Mutating a minibinder against a Polyangium immunity protein

The target is immunity protein 26 of a polymorphic toxin system from Polyangium, possibly just one domain of it. The site combines strands and loops with a few helical residues, and a 74-residue minibinder faces it with its second and third helices.

Target sequence: MRGRKDRIGNIIRIKIDDNTFAYGRVIDSGFLEFYDPKIAANESGDGWRELAGSKPIFTLSVHKSWKKNENWVVVGNEPRDVPAIPSQFMQNIADPSDIKIIDSAGQARPASIEEVQGIERLAVWEDNHVEDRLRDHLVGRPNVWVEQLKPKRPS

Starting binder: MTVEEMKEDIKRQFEKVEGLAERLGEEDLYKYVKRFVEEFLEKEDPTKIEYYMIADLLGQALGLLMEEERKRRR

Folding the sequences together gives this model.
Amino acid sequence: MRGRKDRIGNIIRIKIDDNTFAYGRVIDSGFLEFYDPKIAANESGDGWRELAGSKPIFTLSVHKSWKKNENWVVVGNEPRDVPAIPSQFMQNIADPSDIKIIDSAGQARPASIEEVQGIERLAVWEDNHVEDRLRDHLVGRPNVWVEQLKPKRPS
Amino acid sequence: MTVEEMKEDIKRQFEKVEGLAERLGEEDLYKYVKRFVEEFLEKEDPTKIEYYMIADLLGQALGLLMEEERKRRR
Repeated sequence: MRGRKDRIGNIIRIKIDDNTFAYGRVIDSGFLEFYDPKIAANESGDGWRELAGSKPIFTLSVHKSWKKNENWVVVGNEPRDVPAIPSQFMQNIADPSDIKIIDSAGQARPASIEEVQGIERLAVWEDNHVEDRLRDHLVGRPNVWVEQLKPKRPS
Repeated sequence: MTVEEMKEDIKRQFEKVEGLAERLGEEDLYKYVKRFVEEFLEKEDPTKIEYYMIADLLGQALGLLMEEERKRRR
């Protein structure tokens, strides 16, 4: 039986523009790490393996719709040294000082708003919004979804 | 927290979002949130991370609806 598109270690090539690709790797159920789209990979060889060893620019939970997206194509598999899901935050809207960090095991702990700077919000990204974020990163532009997901300061 | 407890909690939170969205006519937000909630509830063995993702989504949706309600009263 052929491996699933979401098999851990799968390297995913993502078409983000007519002439531009980005790359990611499946690291867990529903989670992908994404590499800097400014770094080219040799698609005719094992160039993507060097990308899989590089530091990702972000790691996101992505809605399962990415598996049906024609712009998202499996191009290889590198299952070695796949990291754990990074910690993510959540924030209680009714009490914005109530911020938690959720680790890879699903364990929650209290955190300050300063502590969660640079940590992803615990959210599921639509595949087209990930494409937007990759395009924004390529040109150094702020991403609207990142801005919407930032922790809200208590008043 | 058991799978059953996680699902019951998500249902309760969704009912709050559904009620307020209906009162305000916020159909697009309702449909978006409903899709994620239904997908979660269909899972046989959801993880704690998946539960927290849906809980945070519901909290954000409720917050947006409450702010819209306040704006309309002004």

All structures and binding outcomes here come from computation, and none has been measured. Every mutation is in the binder, and each variant is built on and compared with the running best, initially the starting design.

1. With E39A, Y52V and D56Y, predicted binding gets much worse, and the variant has no reliable placement. In the starting design, Glu39 hydrogen-bonds to target His63, Tyr52 lies against target Met90, Ile102, Ala108 and Leu122, and Asp56 forms a salt bridge with target Arg121. Both acids and a large packing surface go at once, so no single loss can be blamed.

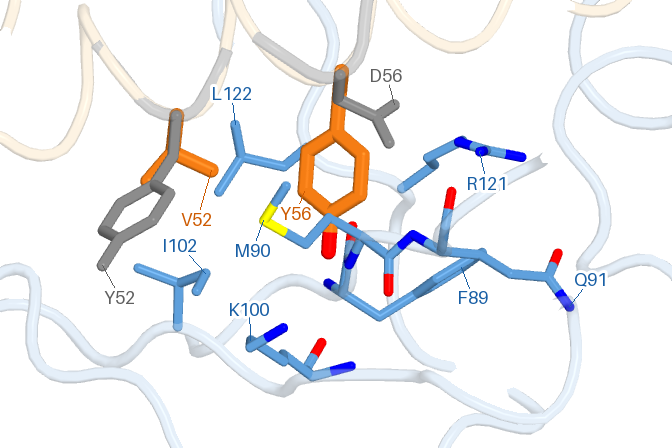
D56Y and Y52V laid onto the earlier pose near target Met90, Ile102 and Arg121, with old side chains gray, new ones orange and target residues blue. These views use one predicted model apiece and draw its polar contacts as dashes; some don't hold up in repeat predictions, and the text doesn't count them.

2. The F36V, E39S, D56G variant is predicted to be a far weaker binder, with no dependable pose. Phe36 normally rests on target His63 and Val124, and valine offers much less reach. Both acids go again, and glycine may also loosen helix 3.

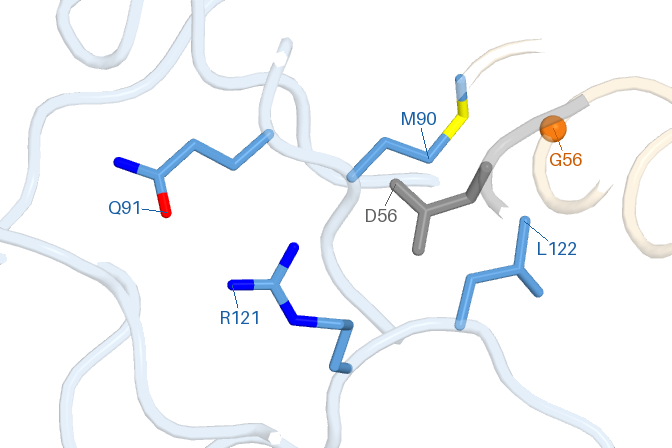
D56G beside target Met90, Gln91, Arg121 and Leu122.

3. If R35K and R74Q are made, binding is likely to be comparable, so the starting design stays. Lysine keeps the salt bridge that Arg35 makes with target Glu126, suggesting that either positive side chain will do. Position 74, at the binder's tail, has no lasting target contact either way.

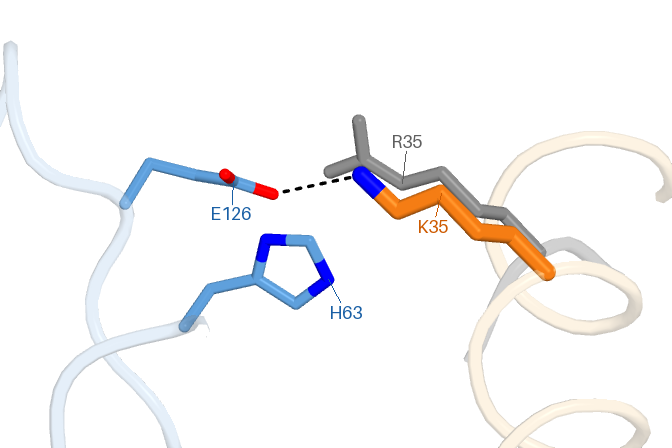
R35K with target His63 and Glu126.

4. The computed effect of Y32F, F36I and I49V is a large drop in binding, with no trustworthy pose. Tyr32 only grazes target Glu126 beforehand, whereas Phe36 covers target His63 and Val124, and Ile49 meets target Phe31 and Ser104. The swaps look mild, but trimming both hydrophobic contacts may leave too little packing.

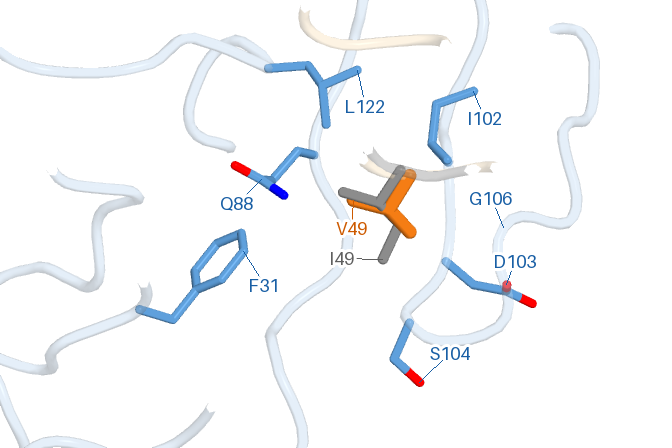
I49V near target Phe31, Ile102, Ser104 and Leu122.

5. Predicted binding strength for L57T is lower than for the running best. Neither leucine nor threonine holds a steady target contact here, so the contacts don't explain it. Threonine is less favorable in helices, which may be a cost with nothing to offset it.

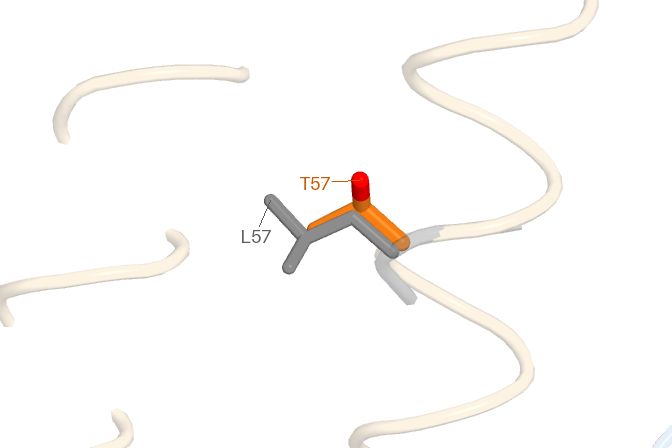
L57T, with no target residue near enough to draw.

6. With Y32A, Y52F and M53F, modelled affinity falls sharply and the placement becomes uncertain. Flexible Met53 fits among target Phe31, Ser61, Leu122 and Val124, where a rigid ring may be too bulky. The binder also loses the Tyr32 ring and the Tyr52 hydroxyl, so that is only one candidate.

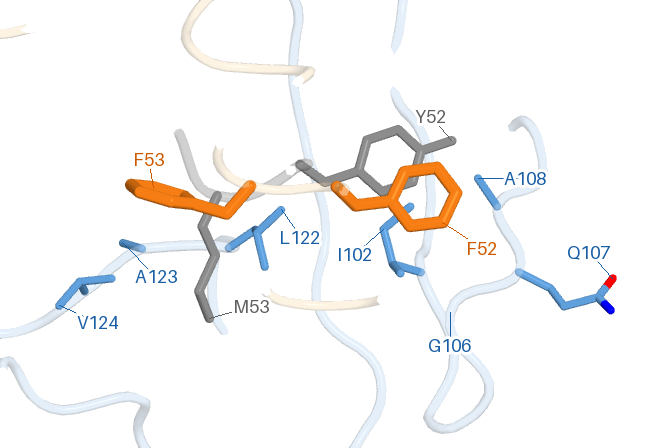
Y52F and M53F near target Ile102, Ala108, Leu122 and Val124.

7. When it comes to E50Q and I54L, predicted binding gets far worse, with no reliable pose. Neither Glu50 nor Ile54 touches the target consistently in the running best, so there is no lost contact to point to. An indirect effect on how helix 3 sits is possible.

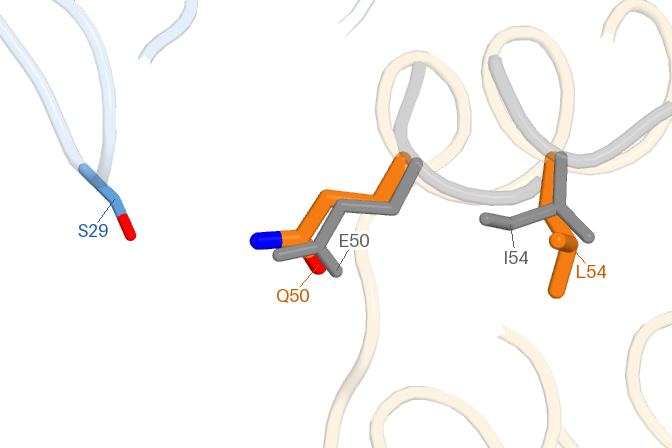
E50Q and I54L, shown with target Ser29.

8. The R35K, E50Q variant is the stronger binder in the prediction and becomes the running best. Lys35 keeps the salt bridge to target Glu126 and also leans on target His63, while Gln50 brushes target Ser29. Binder Tyr32 and Phe36 now lie against Glu126, and Glu39 trades its His63 hydrogen bond for one to the backbone of target Lys64. Binder Lys48 loses touch with target Gly106. Each mutation has appeared before in other company without a gain, so the credit goes to the pair.

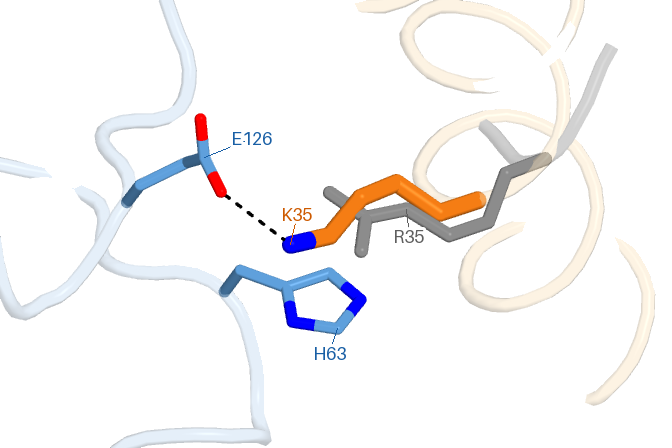
R35K next to target His63 and Glu126.

9. If E39R and M53R are made, binding is expected to be much poorer, and no convincing pose emerges. The first puts a positive charge where Glu39 meets target His63 and Lys64. The second puts one into the largely hydrophobic surroundings of Met53, including target Phe31, Leu122 and Val124. Either could plausibly disrupt the interface.

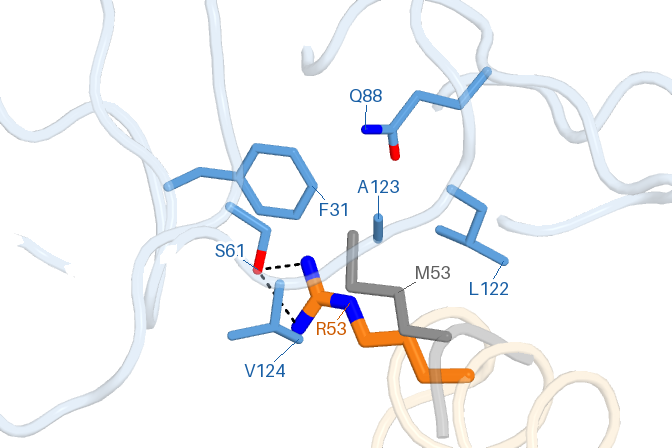
M53R near target Phe31, Ser61, Leu122 and Val124.

10. For F36Y, E39V and D56E, computed binding is greatly reduced and the pose is unreliable. Tyrosine adds a hydroxyl where Phe36 fits against target His63, Val124 and Glu126, and valine cannot make Glu39's side-chain hydrogen bond. Glu56 retains the charge that pairs with target Arg121 but is longer. Their effects can't be separated here.

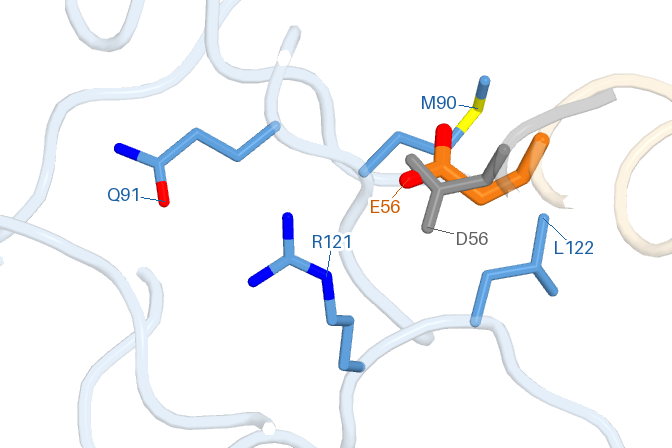
D56E alongside target Met90, Gln91, Arg121 and Leu122.

11. Predicted binding strength for E42P is far below that of the running best. Glu42 forms a salt bridge with target Lys64, while proline makes no steady contact and probably distorts helix 2. Binder Glu39 also switches its hydrogen bond from the Lys64 backbone back to target His63. Both the lost charge and the backbone strain may contribute.

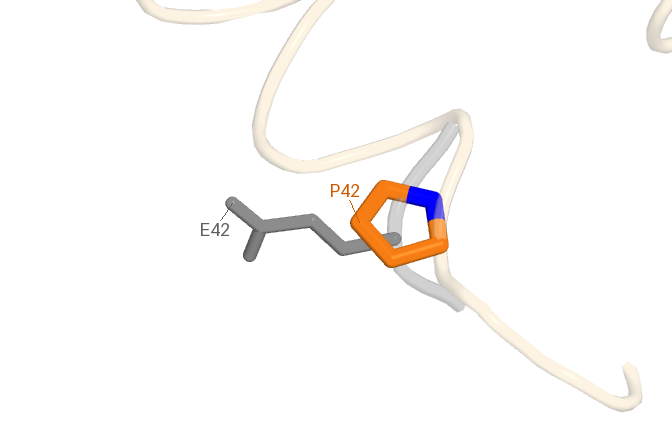
E42P with the old binder laid onto the new pose and no target residue close enough to draw.

12. With I49L, M53A and D56E, predicted affinity rises, and all three are carried forward. Leu49 keeps target Phe31 and exchanges Ser104 and Gly106 for the hydrophobic Ile85, Ile102 and Leu122. Ala53 touches only Leu122, and Glu56 stays on target Met90 without the Arg121 salt bridge. Binder Tyr32 gains target His129 and Leu57 gains target Val124, although Gln60 leaves Arg121. My reading is that a smaller residue at 53 lets helix 3 settle differently, but no mutation is isolated.

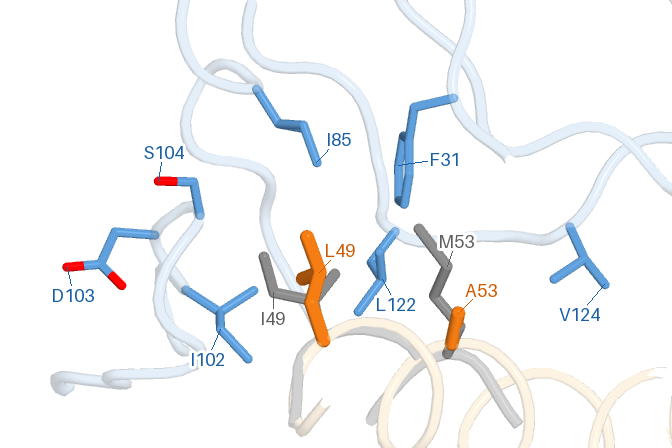
I49L and M53A among target Phe31, Ile85, Ile102, Leu122 and Val124.

13. When it comes to E39D and L57F, modelled binding gets worse. Asp39 preserves the glutamate's contacts with target His63 and Lys64, but Phe57 only skims target Val124, where leucine packs. Binder Tyr32 gains a hydrogen bond to target Glu126 yet loses His129, and Phe36 loses target Trp125. A poorly fitting ring could be responsible, as could the shorter acid.

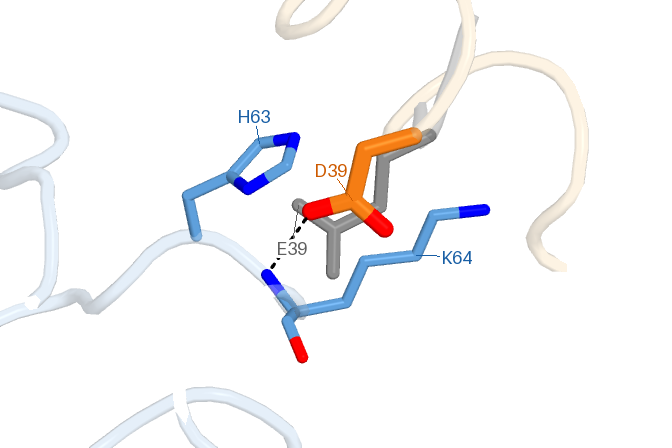
E39D with target His63 and Lys64.

14. The E42Q, E56L, L57W variant is computed to be a much weaker binder, without a credible pose. Gln42 gives up the charge that pairs with target Lys64, Leu56 removes the acid near target Met90 and Arg121, and tryptophan may crowd target Val124.

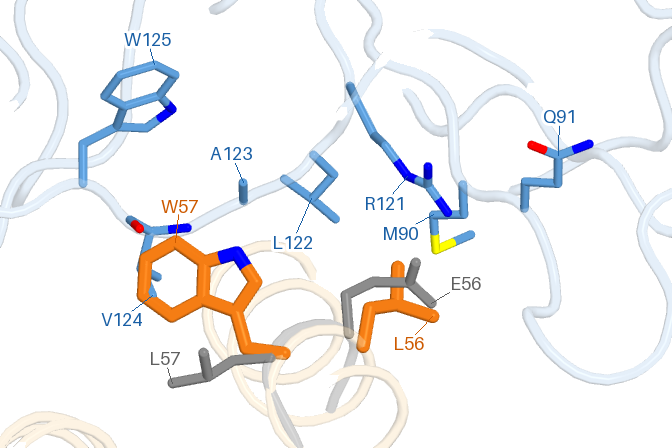
E56L and L57W laid onto the earlier pose near target Met90, Arg121 and Val124.

15. If L49I, A53R and E56D are made, binding is likely to be far poorer, and the placement is again uncertain. Positions 49 and 56 merely return to their starting residues, while arginine replaces the small alanine against target Leu122. Both variants carrying Arg53 fare badly, which casts suspicion on a bulky charge there without isolating it.

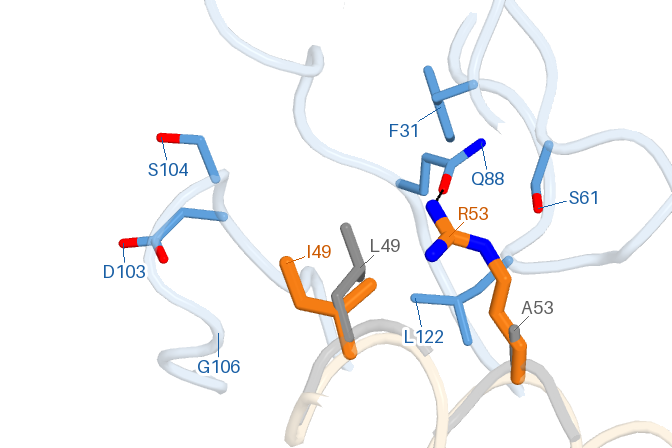
L49I and A53R near target Phe31, Ser61, Ser104 and Leu122.

16. L57T on this background improves predicted binding and becomes the running best. Where leucine packs against target Val124, threonine hydrogen-bonds to its backbone. Binder Tyr32 also gains a hydrogen bond to target His129, and Glu56 one to the backbone of target Gln91, while some packing by Phe36, Ala53 and Gln60 is lost. The same mutation hurts in variant 5, where position 57 has no steady contact. The intervening mutations seem to have brought a partner within reach of the hydroxyl.

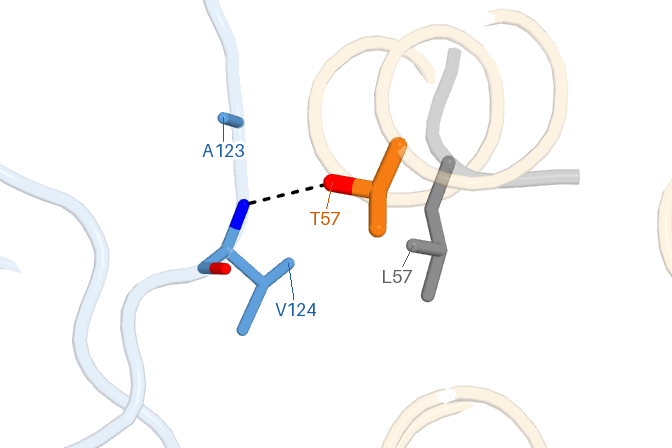
L57T beside target Ala123 and Val124.

17. Predicted binding strength for E56R is far lower than for the running best, with no dependable pose. By now Glu56 lies against target Met90 and Leu122, hydrogen-bonds to the Gln91 backbone and forms a salt bridge with Arg121. Arginine would put like charges together and add bulk, a likely reason this one mutation costs so much.

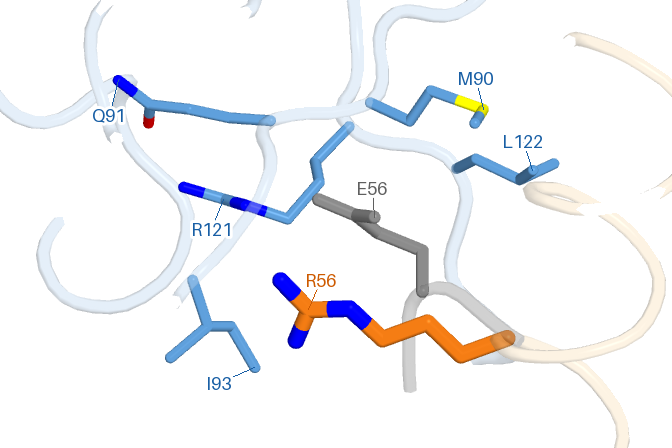
E56R near target Met90, Gln91, Ile93, Arg121 and Leu122.

18. With E39N and Y52F, computed affinity falls. Asn39 keeps the contacts with target His63 and Lys64, and Phe52 keeps target Met90 and Ile102 while adding Gly106. These contacts don't account for the drop, though the missing charge near Lys64 or the missing hydroxyl could matter.

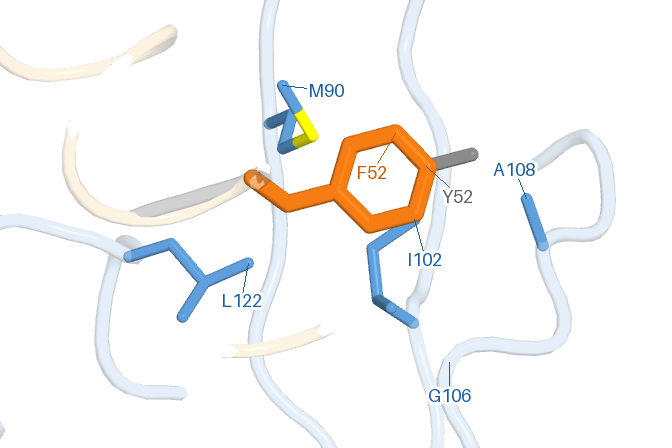
Y52F among target Met90, Ile102, Gly106, Ala108 and Leu122.

19. When it comes to K35R, K48Y and I54M, predicted binding stays about where it is, and none is kept. Arg35 retains the salt bridge to target Glu126 and replaces packing on His63 with another hydrogen bond. Tyr48 only grazes target Ala105 and Gly106, where lysine packs on Gly106, and position 54 remains at the fringe of target Val124.

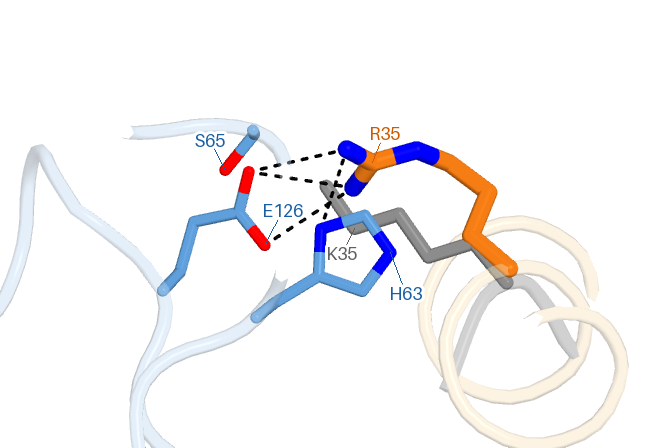
K35R with target His63, Ser65 and Glu126.

The best design overall is variant 16, carrying R35K, I49L, E50Q, M53A, D56E and L57T. It is predicted to bind far better than the start, with a reliably modelled interface.

Final binder: MTVEEMKEDIKRQFEKVEGLAERLGEEDLYKYVKKFVEEFLEKEDPTKLQYYAIAETLGQALGLLMEEERKRRR

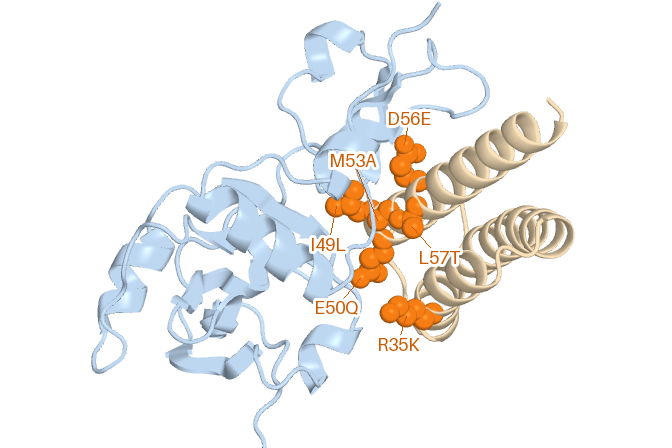
The whole final complex, with the target pale blue, the binder pale orange and side chains that differ from the start as orange spheres.

So what does this target want? On binder helix 2, the predictions favor lysine or arginine at 35 for target Glu126, and glutamates at 39 and 42 for target His63 and Lys64. The best design also keeps Phe36 against target His63 and Val124, and Tyr32 hydrogen-bonded to target His129. Positions 32, 36 and 39 are only ever mutated alongside others, so their individual requirements are less certain.

On helix 3, the predictions favor Leu49 and Tyr52 over the target's hydrophobic patch of Phe31, Ile85, Met90, Ile102 and Leu122, with a small residue at 53 in that combination. Polar contacts surround this patch: an acid at 56 for target Arg121 and Gln91, Gln50 for target Ser29, and Gln60 for Arg121. Threonine at 57 is favored only where it can reach the target's Val124 backbone.

The clearest things to avoid are arginine at 56 and proline at 42. Arginine or phenylalanine at 53, large aromatics at 57 and smaller residues at 36 also look unfavorable, though that evidence comes from combined mutations.